Side-chain replacements in a minibinder against a Thermotogaceae methyltransferase domain protein

The target was a ribosomal RNA adenine methylase transferase N-terminal domain-containing protein from Thermotogaceae. Its site lay mainly along a helix near the C-terminus and the neighbouring loops, where acidic side chains mingled with nonpolar ones. The binder was a helical minibinder of 64 residues. All structures and binding outcomes described here were computed, and none came from an assay.

Target sequence: MRPYGQHFLKCEDVALELVDRLNPRTDDVVVEIGCGKGFLTRFVAQRGCRLVCYEIDESLSEEFKRNVPFENVELRLKDFLEVGTKEIESARLCYGSIPYQISSKIVRKMIELGFERCLFIVQKEFAEKLVLGRERRKHTLITLLSQTYFNVSILRRVPKRCFEPPPKVDSVMIELVRKDVEVDLDSYEDFLKRLFLRPNRSAKAVLKEMGVDQCEAFEDARIWDLNVEQALSIYMRWSDDERRTLRNRSEFDR

Starting binder sequence: MDEEKQIEILAELLRLFIKYQENGGSISREDYREMKRLLKSMSDEQFEEFLALVYEIRRRRERR

In silico complex, binder last:
């Protein structure tokens, strides 16, 4: 039985390409999310880095240990979404095969925890949401959020036959490379949430409701037409009003 | 009157955004604060012009 609807990667060419691209050094600390039965784990572990692997499904732990008999590997049986900065210590590299249902939350967590470079295998539809300005897709909150903090690239396709059991759709391998930006995550995410309450509405109308007066440049634009540069520029102009409202409350006066 | 100052603000902001793009989308702390200051000092009309220019610059780069 598969209590989490899992699909286990089995294509070695995908694993070899991931490891080559990740290129972990022996002094690196690397995190794997959703290590499953250890398929990707055993390829990365051979590079001799310190590898910390997270898996929520405790029933996989014995098979994982059989498949991954490496002293440089630590298995942690817990939900990665509950992990904080203290737990990951000095890790800057992350990889994993990520289910669609948590992909947005994982990307948000990567921003929060400060990972510098991530290699993920995700559903093709999710990856397409992250790639600003490639195939025409209506932008979503996660599109703009991810593009603010990461440069996102689709590296290759991962066919559904590479999983057991096969999922309904193909996956892709993506790379997220951290940008150096001073945008506060909580404040910016809250701003994007306000924008994306009505993503198919006129950008002018929504921005006026948020207190951004006179936005004629968006006469025909909808919120989902905004690119990352436009969204960031609006945030920078708007955010002092938001900060004054939130930060003028008593907590900072003490 | 203030038109000349607004043109100078726009030019400086565009220069910083081009630098941001050349830096792979990274923004130093100093540049972020200056961009924010410039964006806040723009008139609404100038801000709309800036947003249109940012969109057009991005669109031209994607055609390459």
């Amino acid at each position: 039985m598969r209590p989490y609807g899992q699909h286990f990667l089995k294509c070695e060419d995908v694993a070899l390409e991931l490891v080559d691209r990740l290129n972990p050094r022996t002094d690196d600390v690397v995190v794997e999310i959703g290590c499953g039965k250890g398929f990707l784990t055993r390829f990365v572990a051979q590079r001799g880095c310190r590898l910390v692997c997270y898996e929520i499904d405790e029933s996989l732990s014995e098979e994982f240990k059989r498949n991954v008999p490496f002293e440089n590997v630590e298995l942690r049986l817990k939900d990665f979404l509950e992990v904080g900065t203290k737990e990951i210590e000095s890790a800057r590299l992350c990889y994993g095969s990520i289910p669609y249902q948590i992909s947005s939350k994982i990307v948000r967590k990567m921003i929060e925890l400060g990972f510098e470079r991530c290699l993920f295998i995700v559903q093709k539809e999710f990856a397409e949401k992250l790639v600003l300005g490639r195939e025409r897709r209506k932008h979503t909150l996660i599109t703009l959020l991810s593009q603010t903090y990461f440069n996102v690239s689709i590296l290759r396709r991962v066919p559904k036959r590479c999983f057991e059991p096969p999922p309904k759709v193909d996956s892709v391998m993506i790379e997220l490379v951290r940008k150096d930006v001073e945008v506060d995550l909580d404040s910016y995410e809250d701003f994007l949430k306000r924008l994306f309450l009505r993503p198919n509405r006129s950008a002018k109308a929504v921005l006026k409701e948020m207190g951004v007066d006179q936005c004629e440049a968006f006469e025909d634009a909808r919120i989902w037409d905004l690119n990352v540069e436009q969204a960031l520029s609006i945030y920078m102009r708007w955010s002092d009003d938001e900060r004054r409202t939130l930060r003028n409350r008593s907590e900072f006066d003490r | 009157m203030d038109e000349e100052k607004q043109i100078e603000i726009l030019a400086e902001l565009l220069r910083l955004f081009i630098k941001y793009q050349e830096n792979g989308g990274s923004i130093s702390r100093e540049d972020y604060r200056e961009m924010k200051r410039l964006l806040k000092s723009m008139s609404d009309e100038q801000f709309e012009e800036f947003l249109a220019l940012v969109y057009e610059i991005r669109r031209r780069r994607e055609r390459r």

In the starting model, binder helices 2 and 3 flanked the target helix running from Val228 to Trp238, and the loop after binder helix 1 reached target Asn151 and Asp180. Each mutant was made from, and compared with, the current lead, initially the starting binder.

Mutant 1. With Ser43Val + Phe50Tyr + Arg58Asn, the binder's predicted affinity fell sharply. No reliable binding mode emerged. Binder Ser43 and Phe50 had only grazed the target, whereas Arg58, in helix 3, had met target Leu132 and formed a salt bridge with Glu229. The short, neutral asparagine could not supply that bridge, although the other replacements may have contributed to the loss.

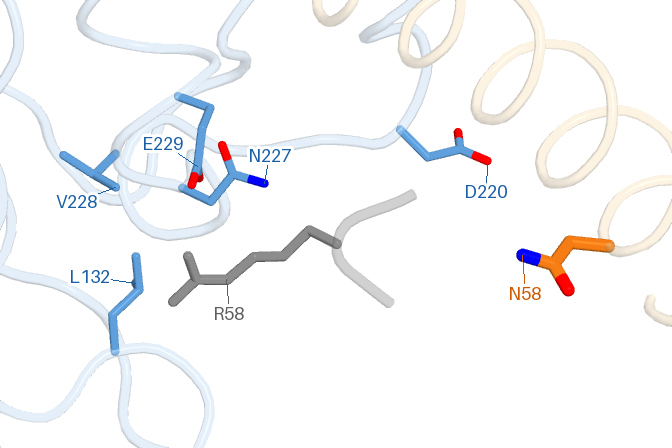
Arg58Asn laid onto the earlier pose near target Leu132 and Glu229, with the old side chain gray, the new one orange and target residues blue. In every panel, a dashed line is a polar contact in that particular model; a bond that most other predictions lack is treated as absent in the text.

Mutant 2. Asp44Gly + Phe50Arg probably left the binder binding much less tightly. The model could not place it with confidence. Binder Asp44, early in helix 3, had formed a salt bridge with target Arg237, despite lying near the like-charged Asp213. Glycine removed that carboxylate and may have loosened the helix, while arginine put a charge in place of a hydrophobic ring.

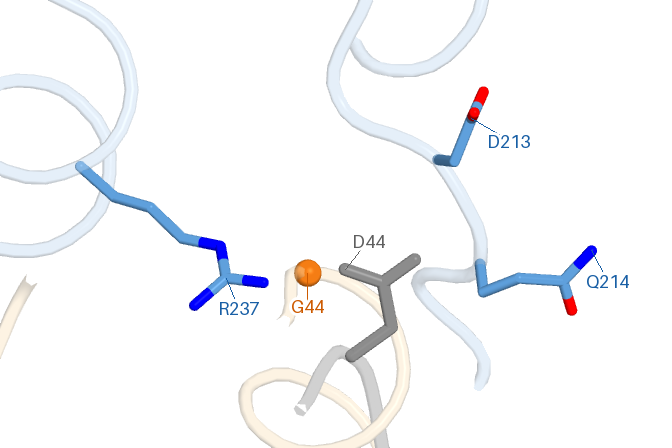
Asp44Gly laid onto the earlier pose near target Asp213, Gln214 and Arg237.

Mutant 3. Versus the current lead, Ala52Lys + Val54Ile + Tyr55Val + Arg58Met was probably the stronger binder, and it became the lead. All four replacements lay in helix 3. Binder Lys52 rested against target Ala217, which alanine had scarcely reached, while Ile54 and Val55 kept the contacts with target Glu229 and Gln230, respectively. Met58 still touched target Glu229 but gave up the salt bridge and the Leu132 contact. Elsewhere, binder Tyr20 gained a hydrogen bond to target Glu229 and binder Arg59 a salt bridge with target Glu135, while binder Lys36 lost its bridge to target Asp240. No single replacement could be credited, but a charge at position 58 was evidently dispensable here.

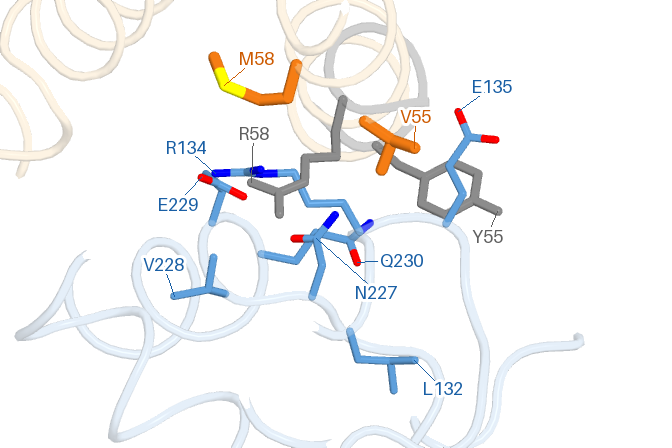
Arg58Met and Tyr55Val beside target Leu132, Glu229 and Gln230.

Mutant 4. When the binder carried Gly24Ala + Lys40Leu, its computed affinity fell. Binder Ala24 preserved the loop's backbone hydrogen bond to target Asn151. In helix 2, Leu40 still lay against target Arg237 but lacked lysine's hydrogen bonds to the backbone of Arg237 and Ser239. This suggested that the end of the target helix suited a hydrogen-bond donor better than a purely nonpolar side chain.

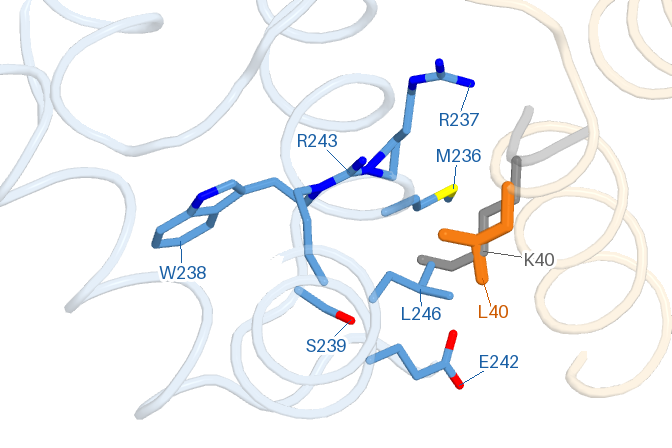
Lys40Leu beside target Met236, Arg237 and Ser239.

Mutant 5. Ser26Tyr + Arg29Asn + Leu51Tyr + Val55His probably loosened binding greatly. Its placement on the target was uncertain. In the lead, binder Ser26 had hydrogen-bonded to the backbone of target Asp180, and binder Arg29 had paired with target Glu182. Binder Leu51 had nestled against target Phe218 and Gln230, with Val55 also meeting Gln230. Three larger rings may have crowded these contacts, and asparagine could not replace the salt bridge.

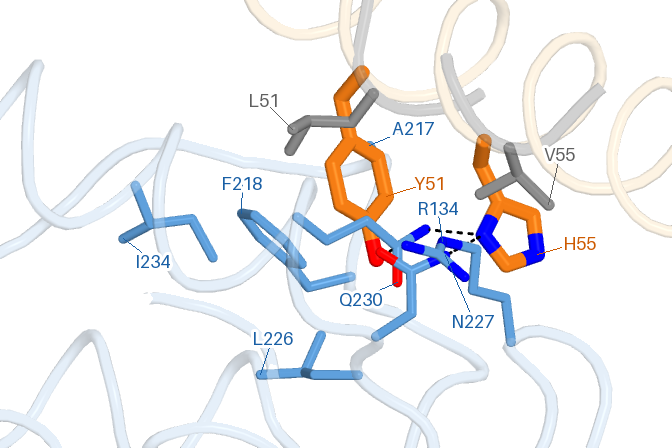
Leu51Tyr and Val55His beside target Ala217, Phe218, Gln230 and Ile234.

Mutant 6. Compared with the current lead, Gly24Asn + Lys40Thr + Met42Arg was probably a far weaker binder. No dependable complex was obtained. Threonine was likely too short to reproduce binder Lys40's hydrogen bonds to the target backbone. Binder Met42 had bonded through its own backbone to target Arg237, and arginine there may have brought like charges together. Asparagine might also have disturbed the binder loop at target Asn151.

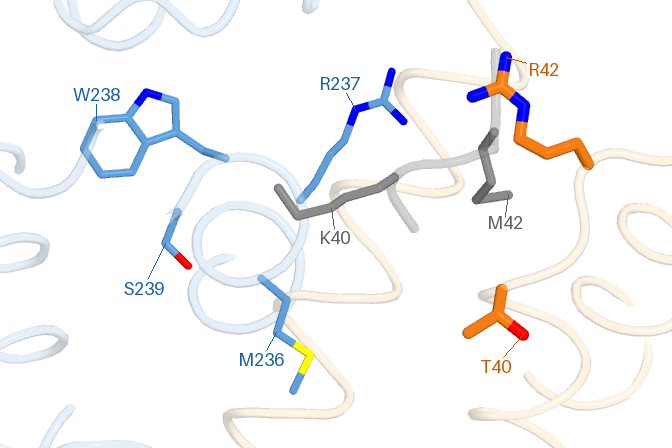
Lys40Thr and Met42Arg laid onto the earlier pose near target Arg237 and Ser239.

Mutant 7. On carrying Phe47Trp + Glu62Tyr, the binder declined in predicted affinity. Binder Trp47 kept phenylalanine's contacts with target Ser233, Ile234 and Arg237 and added Gln214. However, binder Leu51, one helical turn away, lost its contact and backbone hydrogen bond with target Gln230, perhaps displaced by the larger ring. Binder Tyr62 touched target Arg134 but lacked glutamate's salt bridge to it. Either loss could have mattered.

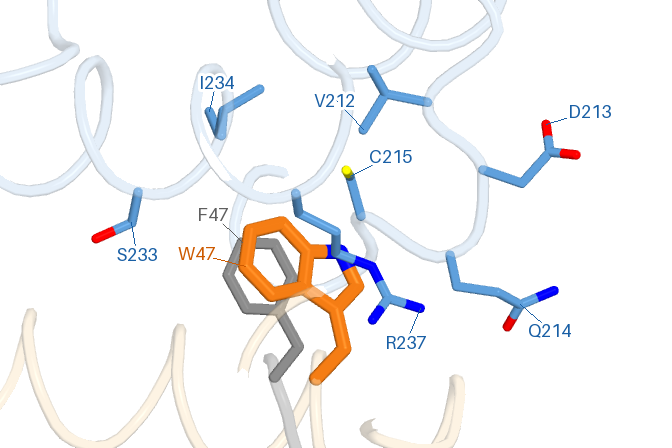
Phe47Trp among target Gln214, Ser233, Ile234 and Arg237.

Mutant 8. Ile27Met + Glu48Ser probably left the binder holding the target more tightly, and both replacements were carried forward. Binder Met27 kept the main-chain hydrogen bond with target Asp180 but lost isoleucine's contact with Val181. Binder Ser48 retained a hydrogen bond to the backbone of target Ala217 while removing a negative charge from beside target Glu216, which may have eased repulsion. Binder Ile54 also reached target Gln230, and binder Glu62 bonded to the backbone of target Arg134, whereas binder Tyr20 parted from target Glu229.

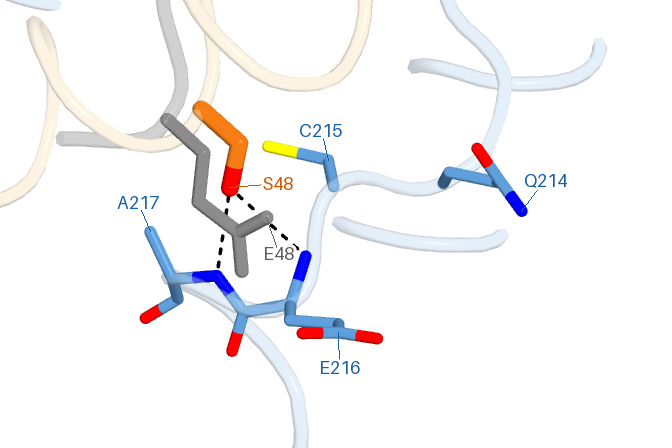
Glu48Ser beside the target loop from Gln214 to Ala217.

Mutant 9. Against the current lead, Met35Leu + Met58Arg was probably the weaker binder. Binder Leu35, in helix 2, made fuller contact with target Met236, and Arg58 restored the salt bridge with target Glu229. However, both Met58 and Glu62 of the binder had touched target Arg134, and those contacts disappeared. Their loss may have outweighed the gains, or leucine may have fitted the binder's own fold less well.

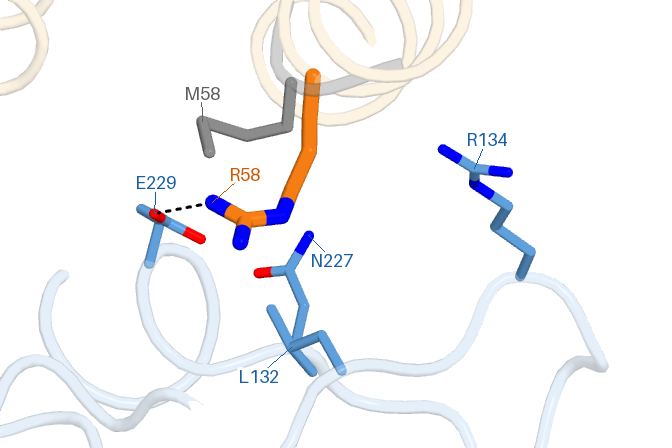
Met58Arg beside target Leu132, Arg134 and Glu229.

Mutant 10. With Met42Leu + Met58Arg + Arg59Glu, the binder's modelled affinity rose, and this mutant took over as lead. Binder Leu42 kept the backbone hydrogen bond to target Arg237, and Arg58 both lay against target Glu229 and formed a salt bridge with it. Binder Glu59 had no stable target contact, forfeiting arginine's bridge to Glu135. Meanwhile, binder Lys40 gained a bridge to target Asp240, and binder Glu62 no longer sat close to the like-charged Glu135. Since Met58Arg also appeared in mutant 9, the accompanying replacements evidently mattered.

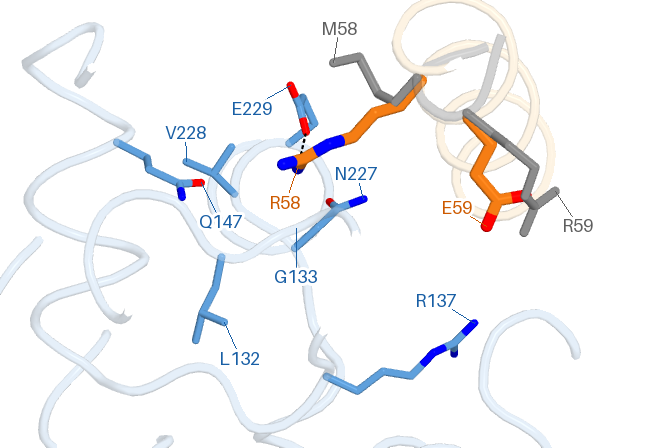
Met58Arg and Arg59Glu near target Leu132, Arg137 and Glu229.

Mutant 11. Lys40Trp + Ser48Lys + Phe50Asn + Leu51Ser probably weakened binding severely. The model settled on no trustworthy arrangement. Tryptophan could not replace binder Lys40's salt bridge with target Asp240, and lysine was a long substitute for binder Ser48, which had bonded to the backbone of target Glu216 and Ala217. Asn50 and Ser51 stripped hydrophobic bulk from helix 3, including the leucine facing target Phe218. Any of these could have contributed.

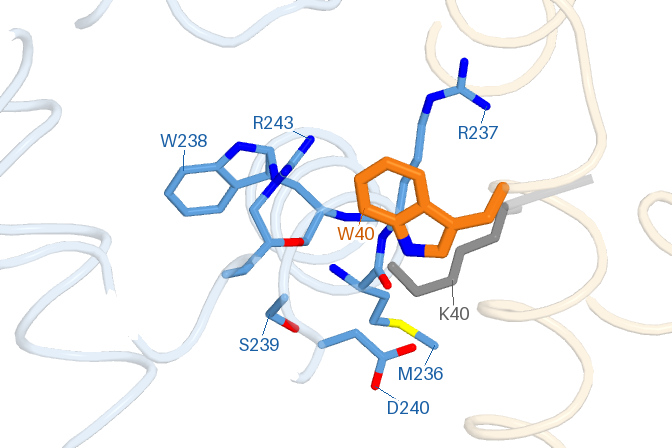
Lys40Trp laid onto the earlier pose near target Arg237, Ser239 and Asp240.

Mutant 12. Versus the current lead, Glu4Gln + Arg60Ala was probably about as good a binder, and it was not adopted. Neither binder position, in helices 1 and 3 respectively, engaged the target consistently before or after. Binder Lys40 exchanged its salt bridge with target Asp240 for a hydrogen bond to the backbone of Ser239, apparently at little cost.

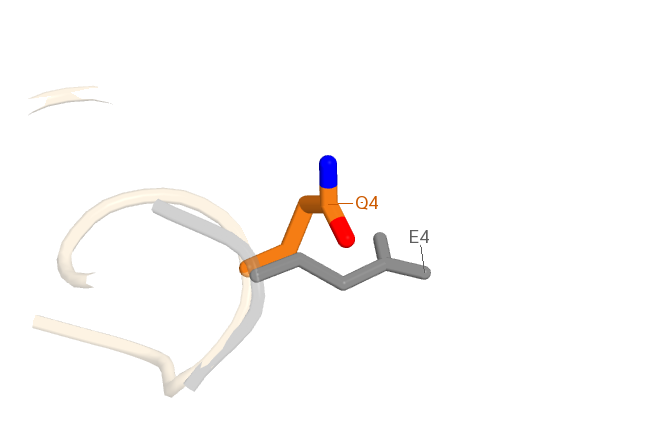
Glu4Gln, with no target residue close enough to be drawn.

Mutant 13. When the binder carried Glu4Gln + Phe17His + Arg29Lys, its expected affinity held roughly steady, and the lead was retained. Binder Gln4 again stayed clear of the target. His17, in helix 1, preserved the ring contact with target Glu229, and Lys29, in helix 2, kept a long, positive side chain against target Glu182. Similar shape or charge apparently sufficed.

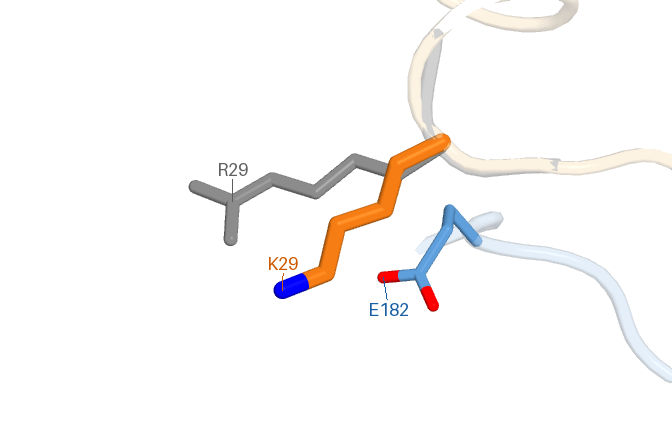
Arg29Lys beside target Glu182.

Mutant 14. Arg29Lys + Ser43Pro + Leu53Gly probably left the binder binding less tightly. Binder Lys29 still met target Glu182 and had been tolerated in mutant 13, which pointed to the other replacements. Yet binder Pro43, like serine, only brushed target Arg237, and position 53 had no lasting target contact. Proline may have altered the loop before helix 3, or glycine destabilized that helix. Consistent with an indirect effect, binder Leu51 moved from target Gln230 toward Ala217.

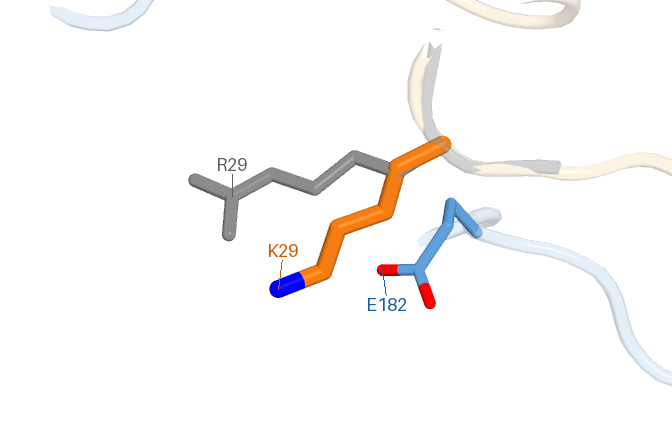
Arg29Lys next to target Glu182.

Mutant 15. Relative to the current lead, Lys36Glu + Leu51Val + Lys52Leu + Glu62Ile was probably a much weaker binder. Its pose shifted. Binder Glu36 stayed against target Met236 and gained a hydrogen bond to Ser239, and binder Leu52 still met target Ala217. The shorter Val51 touched target Ala217 and Phe218 but lost Gln230, while binder Ile62 lost target Arg134. Binder Leu39 and Lys40 also gave up contacts. A poorly filled position 51, or a new negative charge near target Asp240, may have unseated the binder.

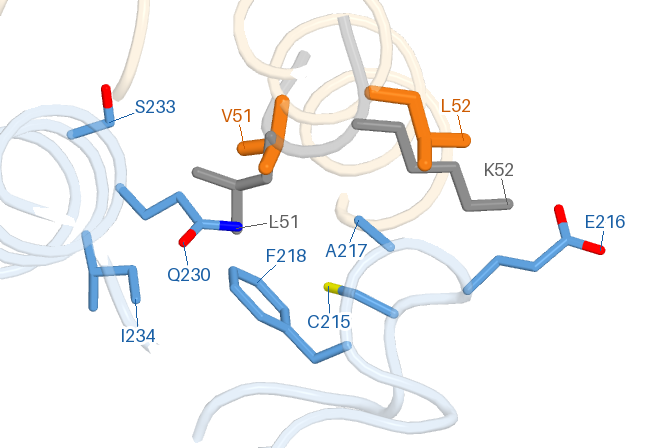
Leu51Val and Lys52Leu beside target Ala217, Phe218 and Gln230.

The best design overall was mutant 10, which had a confidently modelled interface and was predicted to bind far better than the starting binder. It carried Ile27Met + Met42Leu + Glu48Ser + Ala52Lys + Val54Ile + Tyr55Val + Arg59Glu, with position 58 returned to arginine.

Final binder sequence: MDEEKQIEILAELLRLFIKYQENGGSMSREDYREMKRLLKSLSDEQFSEFLKLIVEIRERRERR

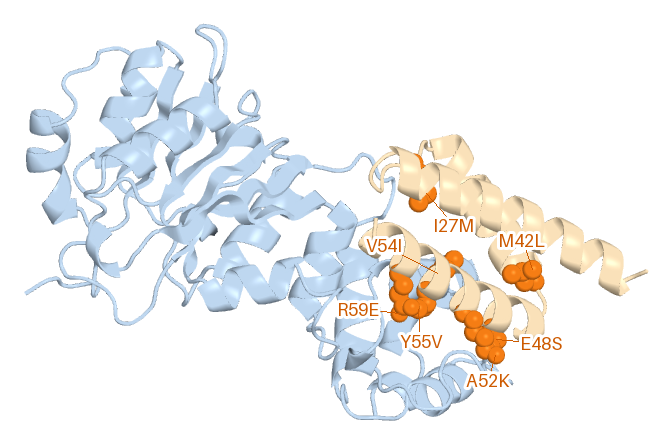
The final complex, with the target pale blue, the binder pale orange and side chains differing from the start as orange spheres.

The predictions favored a hydrophobic centre of binder Leu39, Phe47 and Leu51 against target Phe218 and the helix from Gln230 to Arg237. Around it, they favored a long, positive hydrogen-bond donor at binder position 40, Asp44 opposite target Arg237, and a small polar residue at 48 beside target Glu216. Further along helix 3, they favored Lys52 against target Ala217, aliphatic residues at 54 and 55, and arginine or methionine at 58, depending on its neighbours. The binder loop anchored through Gly24, Ser26 and Met27 at target Asn151 and Asp180, with either basic residue at 29 facing target Glu182.

Every mutant that replaced binder Lys40, Phe50, Leu51 or Glu62 was predicted to bind less well, although none isolated one replacement. The predictions likewise favored avoiding a larger ring at position 47 and glycine within helix 3, even where it did not face the target.